Single replacements in a minibinder against an IrrE N-terminal-like domain-containing protein

A protein surface that mixes hydrophobic side chains with charged and polar ones poses a problem of fit: a binder has to cover the nonpolar groups without taking water away from polar groups that it cannot partner. Here an 87-residue minibinder meets that problem at a largely helical site on an IrrE N-terminal-like domain-containing protein.

Target sequence: MNQNNLDTIIGFLNEIGIEVKQTKLSKETFLPGLSLLGNRVLVDHDLLKFPGDLLHEAGHIAVTQESERSLIGSENMNEEWPTDADEITAICWSYAACKHLNLDLKVVFHPNGYKKQSQWLIDQFENKNYLGLPMLEWMSMTTTAQFPKMTKWLR

Starting binder sequence: QKESEEEANQLIFTIMAIILYTMAKKEESDGKTREKLQEAIEKLKKKKRELEKLLEDTESTEEEKLAKVKKIKSEVEEIKKQVKKLV

The predicted pose of the binder on its target:
């Protein structure tokens, strides 16, 4: 795991208001070394394999309505969360974050993720086929004209 | 990874993006247009489920899977064209 990329991602997330907290986690979490709890990402540095997964999971917090964020990781959260629309929106948010942080896109779109379609996703975004942009625009987080630059990082 | 699985997953991502676009346009619409956009969303969801079943299929040949993906892709493109005419 690249520690410089991890430190860069953690610094960014804390700066925009998503707390990243080192916590010992079960090996049974959905993604190794990651769990979401409200407006926080819980990270087990011994279990985390891909720092870009932290950024993607933070994307789910970022595109969730503020009034619902406190419910994340609780039994009161909508059972359908995250929806398919939430997932594609978080992917688009992750791309913008990579560009903002000057990270290699393969940090987030790594070969072991996204049903093995990471390179196809990179190709879509590099050809300006910004999958998910309409939702970010609807959320007032950016506009078509300025993307991948963001007006704000939290919905 | 087999070509059929690759094509199916790429099409799933494309469908999700079209659904998102269509949902946004539905919220700007009313009456008959809104109803037609909702119908398009439901059709797209059905195509996504067909691709998910194809990914779990252990009995079909690769050639049969590619033919099914190609057919579904054509149907999705037609739905996309219909959505764009409505907006």
């Amino acid at each position: 795991m690249n520690q410089n990329n991890l430190d860069t991602i953690i610094g960014f997330l804390n700066e925009i208001g998503i707390e990243v907290k080192q916590t010992k986690l079960s090996k049974e979490t959905f993604l190794p070394g990651l769990s979401l709890l409200g407006n926080r990402v819980l990270v087990d540095h011994d279990l985390l394999k891909f720092p870009g997964d932290l950024l993607h999971e933070a994307g789910h917090i970022a595109v969730t309505q503020e009034s619902e964020r406190s419910l994340i990781g609780s039994e009161n959260m909508n059972e359908e969360w995250p929806t398919d629309a939430d997932e594609i929106t978080a992917i688009c948010w992750s791309y913008a974050a990579c560009k903002h942080l000057n990270l290699d896109l393969k940090v987030v779109f790594h070969p072991n993720g996204y049903k093995k379609q990471s390179q196809w996703l990179i190709d879509q975004f590099e050809n300006k086929n910004y999958l998910g942009l309409p939702m970010l625009e609807w959320m007032s987080m950016t506009t078509t004209a300025q993307f991948p630059k963001m007006t704000k990082w939290l919905r | 990874q087999k070509e059929s699985e690759e094509e199916a997953n790429q099409l799933i991502f494309t469908i999700m993006a079209i659904i998102l676009y269509t949902m946004a346009k539905k919220e700007e619409s009313d009456g008959k247009t809104r109803e037609k956009l909702q119908e398009a969303i439901e059709k797209l969801k059905k195509k996504k489920r067909e691709l998910e079943k194809l990914l779990e299929d252990t009995e079909s040949t690769e050639e049969e899977k590619l033919a099914k993906v190609k057919k579904i892709k054509s149907e999705v493109e037609e739905i996309k064209k219909q959505v764009k005419k409505l907006v």

All structures and effects on binding described here are computed predictions, not laboratory measurements. Each round makes one replacement in the incumbent, the best binder so far. The first incumbent is the starting design, which the model cannot place reliably on the target.

Round 1 changes Q to F at position 10, in the binder's first helix. The predicted result is that binding deteriorates. A polar amide gives way to an aromatic ring, but neither version docks convincingly, so contacts cannot explain the decline. Q10 stays.

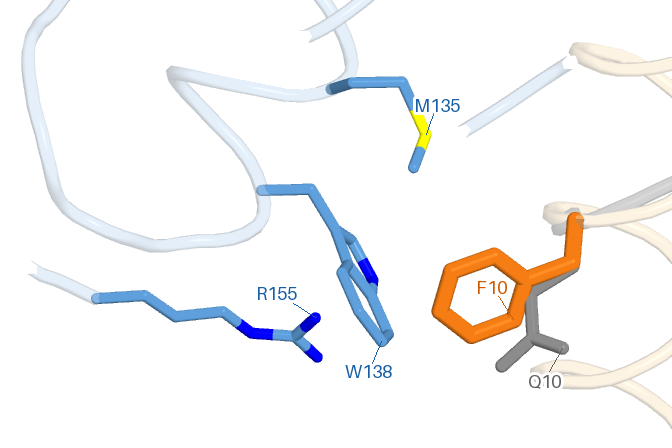
Q to F at position 10 with target M135, W138 and R155, the old binder laid onto the new pose; in close-ups the old side chain is gray, the new one orange and target residues blue. Only one of the repeated predictions is pictured each time, with dashes for its possible hydrogen bonds; the text counts only contacts that most of the models share.

Round 2 changes A to L at position 17, in the same helix. Per the model, this probably lowers affinity for the target. Leucine adds nonpolar bulk, but with the binder's placement uncertain before and after, no particular clash can be blamed. A17 is retained.

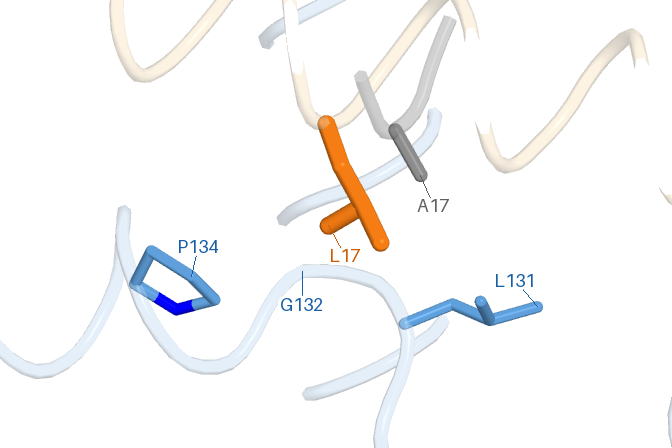
A to L at position 17, with target L131, G132 and P134.

Round 3 changes Q to E at position 1, in the binder's N-terminal loop. Set against the incumbent, the variant is predicted to be a roughly equivalent binder. The added negative charge leaves the binding mode unresolved, and the replacement is not carried forward.

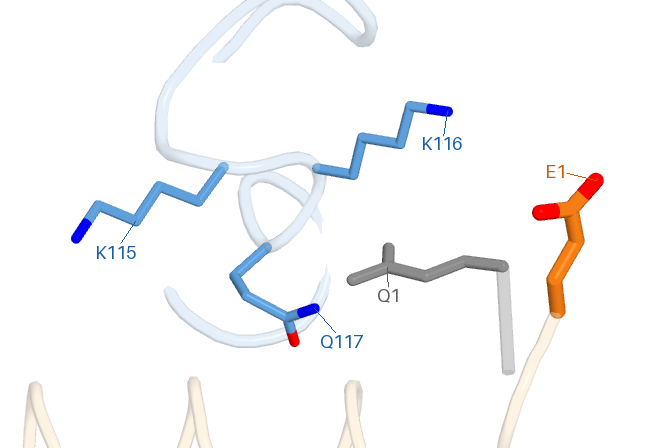
Q to E at position 1, with target K115, K116 and Q117.

Round 4 changes F to Y at position 13, in the first helix. This improves computed affinity. The binder now takes a defined position, with Y13 lying against target I88, Y114, K115, Q117 and W120. The only addition is a hydroxyl, which suggests that this partly polar patch suits a ring with a polar tip. The Y13 variant becomes the incumbent.

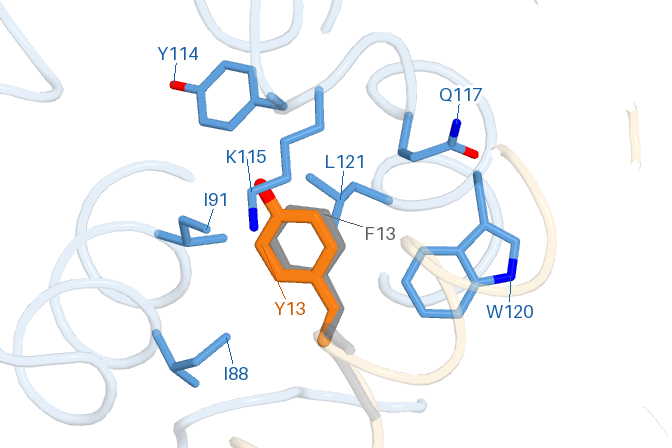
F to Y at position 13, with target I88, I91, Y114, K115, Q117, W120 and L121.

Round 5 changes Q to W at position 1. The takeaway is that predicted binding deteriorates. In the incumbent, Q1 rests against target K116 and hydrogen-bonds to target Q117; with tryptophan, the model no longer settles on a binding mode. A bulky indole may be a poor match for these polar neighbors. Q1 remains.

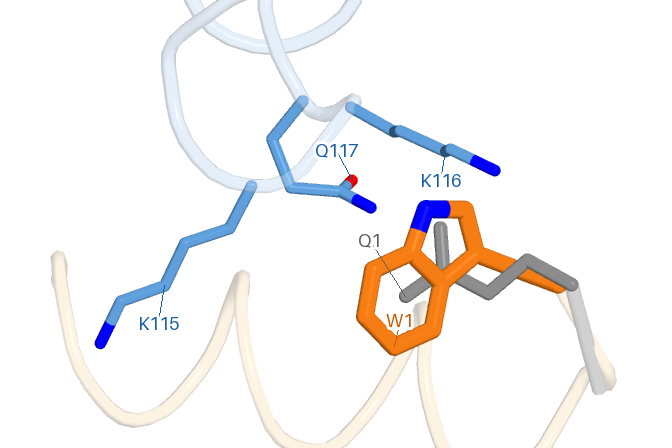
Q to W at position 1, with target K115, K116 and Q117.

Round 6 changes L to V at position 20, in the first helix. According to the model, this probably boosts affinity by a large margin. L20 touches target A85, I88, G132, P134 and M135. Valine keeps these contacts except that with P134, and binder M23 gains contact with target M135. The shorter side chain plausibly lets the helix seat better while still covering the hydrophobic patch. V20 joins Y13 in the incumbent.

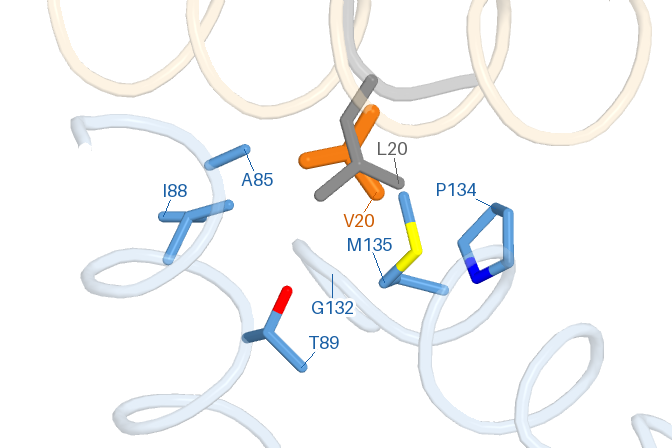
L to V at position 20, with target A85, I88, T89, G132, P134 and M135.

Round 7 changes Q to E at position 10. Compared with the incumbent, the variant is expected to be a weaker binder. Q10 lies against target Q117 and W120 and hydrogen-bonds to both, whereas E10 keeps only the packing against W120. Glutamate has nearly the same shape but lacks the amide's hydrogen-bond donor and is costlier to bury, either of which could account for the loss. Q10 is kept.

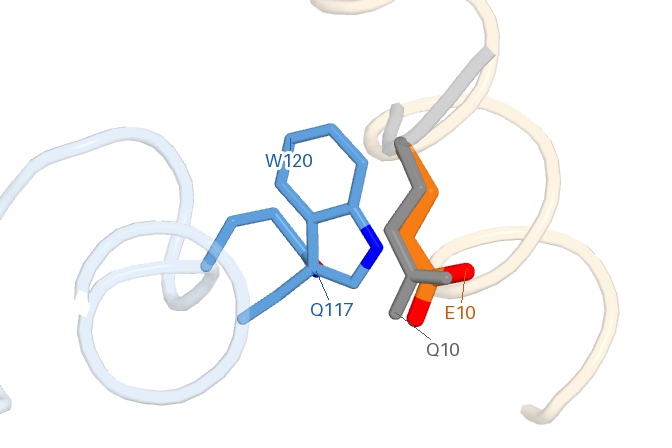
Q to E at position 10, with target Q117 and W120.

Round 8 changes E to F at position 6, early in the first helix. This greatly weakens modelled affinity. E6 only grazes target Q117, while F6 makes a backbone hydrogen bond with it. Elsewhere, however, binder Q10 loses its hydrogen bond to target W120, and binder Y13 loses both a hydrogen bond to the backbone of target Y114 and its contact with target L121. The ring appears to disturb the seating of the helix well beyond its own position. The replacement is dropped.

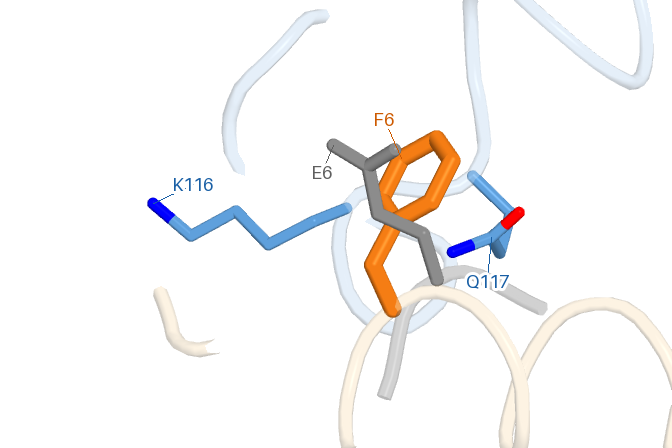
E to F at position 6, with target K116 and Q117.

Round 9 changes Y to N at position 13. The prediction is that binding deteriorates sharply. Y13 nestles among target I91, Y114, Q117, W120 and L121 and hydrogen-bonds to the Y114 backbone; asparagine reaches only W120. Binder Q10 also loses its hold on target Q117, and binder M16 parts from target I88. Polarity alone seems insufficient without the reach and surface of the ring. Y13 stays.

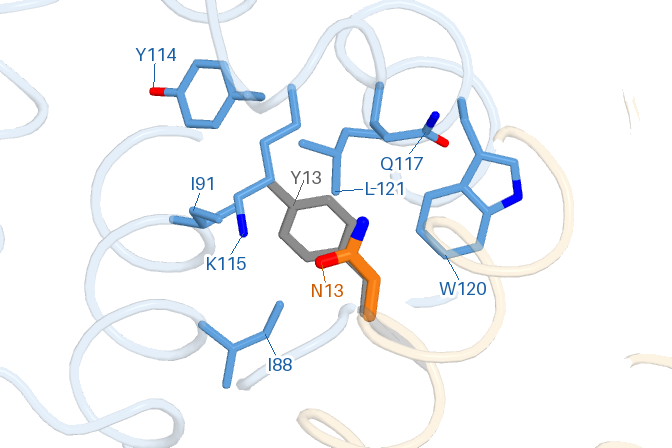
Y to N at position 13, with target I88, I91, Y114, K115, Q117, W120 and L121.

Round 10 changes A to V at position 24, farther along the first helix. Per the model, this probably raises affinity. Alanine meets only target P134, while valine also reaches M135 and W138, although binder M23 gives up its own contact with M135. The added methyl groups likely fill nonpolar space that alanine leaves open. V24 is carried forward with Y13 and V20.

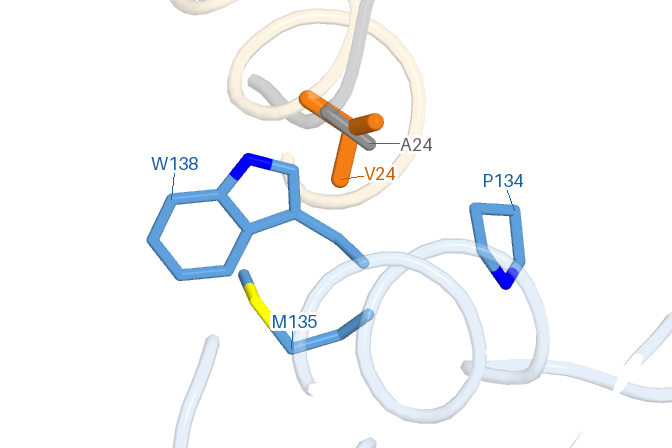
A to V at position 24, with target P134, M135 and W138.

Round 11 changes E to D at position 27, late in the first helix. Beside the incumbent, the variant is a comparable binder in the prediction. Both acids lean on target W138, and aspartate adds a hydrogen bond to it. That bond brings no evident benefit, perhaps because water competes for it. E27 remains.

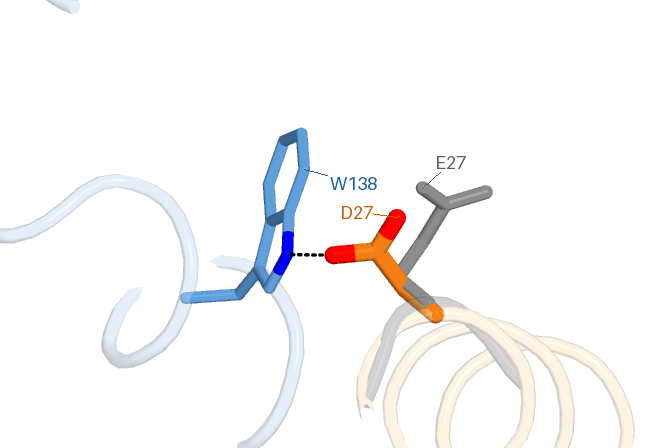
E to D at position 27, with target W138.

Round 12 changes Y to E at position 21, in the first helix. This leaves predicted affinity about as it is. Either side chain touches target P134, so the contact apparently does not need an aromatic ring. The incumbent keeps Y21.

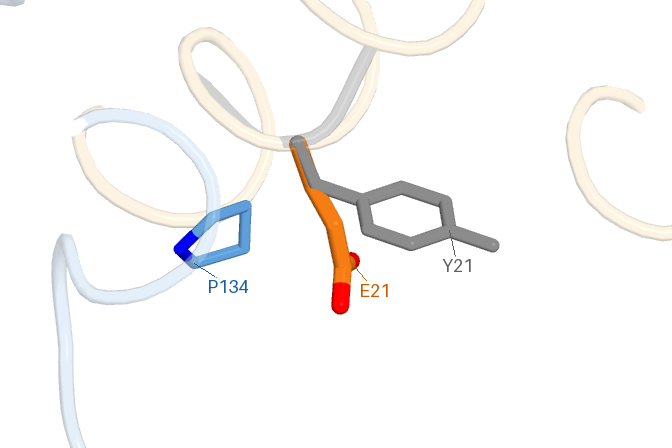
Y to E at position 21, with target P134.

Round 13 changes V to L at position 24. The upshot is that computed binding deteriorates. Leucine still meets target P134, M135 and W138, but binder V20, Y21 and M23 lose contact with target I88, P134 and A85, respectively. The longer side chain may prop the helix away from the surface, implying that alanine is too small here and leucine too large. V24 is retained.

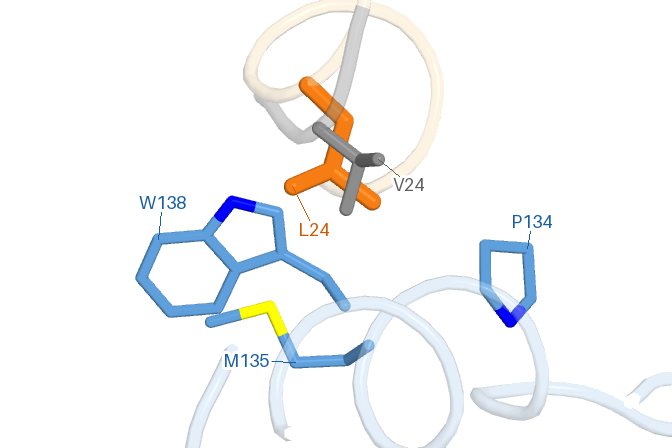
V to L at position 24, with target P134, M135 and W138.

Round 14 changes Q to S at position 1. By the model's estimate, this probably does not alter affinity. Q1 hydrogen-bonds to target Q117, whereas serine merely brushes target K116. The terminal hydrogen bond thus looks dispensable, and the earlier decline with tryptophan more likely reflects its bulk or hydrophobicity. The incumbent is unchanged.

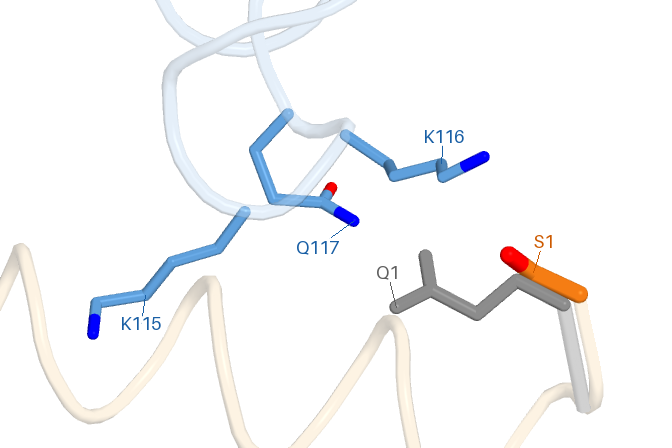
Q to S at position 1, with target K115, K116 and Q117.

Round 15 changes E to G at position 27. Set against the incumbent, the variant is expected to bind about equally well. Glycine gives up the contact with target W138 and makes no lasting one in its place. Together with the aspartate result, this suggests that position 27 contributes little. E27 stays.

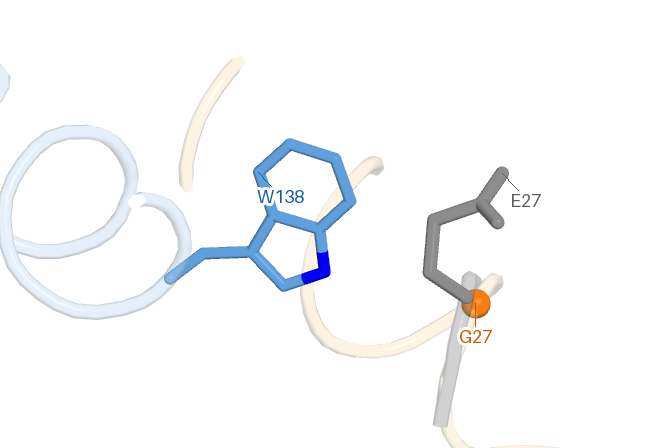
E to G at position 27, with target W138.

Round 16 changes Q to D at position 10. This weakens predicted affinity. Like glutamate, aspartate still lies against target W120 but loses the hydrogen bond to it, along with all contact with target Q117. Acids of different lengths give the same pattern, pointing to the charge or the missing amide as the likely cause. Q10 is kept.

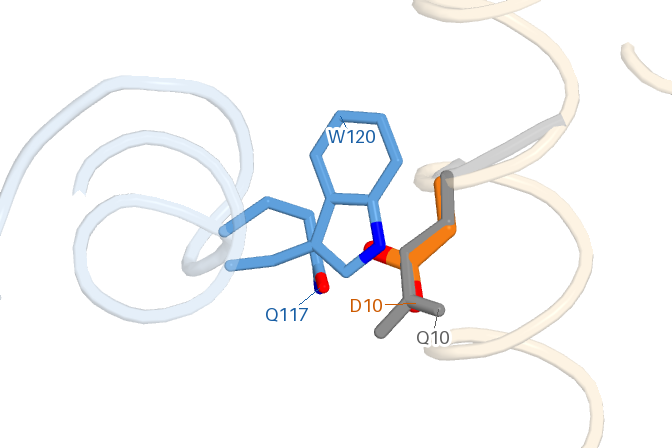
Q to D at position 10, with target Q117 and W120.

The best design overall is the incumbent from round 10, combining F to Y at position 13, L to V at position 20 and A to V at position 24. It is predicted to bind far better than the starting design, and its interface is modelled with confidence.

Final binder sequence: QKESEEEANQLIYTIMAIIVYTMVKKEESDGKTREKLQEAIEKLKKKKRELEKLLEDTESTEEEKLAKVKKIKSEVEEIKKQVKKLV

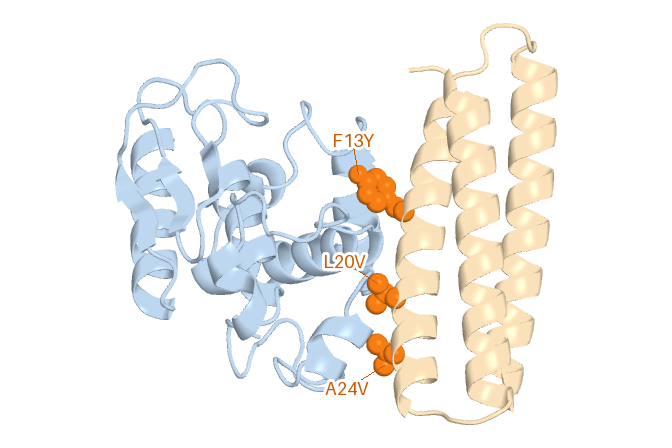
The whole final complex, with the target pale blue, the binder pale orange and the side chains that differ from the start as orange spheres.

The predictions favor a binder that lays one helix along this site, with positions 10, 13, 20 and 24 carrying the interface. Position 13 does best with tyrosine, whose ring fits among target I91, W120 and L121 and which hydrogen-bonds to the backbone of target Y114. Position 10 favors the neutral amide of glutamine, bonded to target Q117 and W120. Positions 20 and 24 favor compact, branched valines over the hydrophobic surface formed by target A85, I88, P134, M135 and W138. Further contacts, including binder M16 against target I88 and a salt bridge from K48 in the binder's second helix to target D84, are not tested directly.

Positions 21 and 27 tolerate the replacements tried, and position 1 accepts serine. The predictions argue against acids at position 10, leucine at 20 or 24, loss of either the ring or the hydroxyl at 13, and bulky aromatics at 1 or 6. Phenylalanine at 10 and leucine at 17 are also disfavored, though they are tried only before a binding mode emerges. Throughout, the favored side chain is one that makes its own contacts while leaving the rest of the helix seated.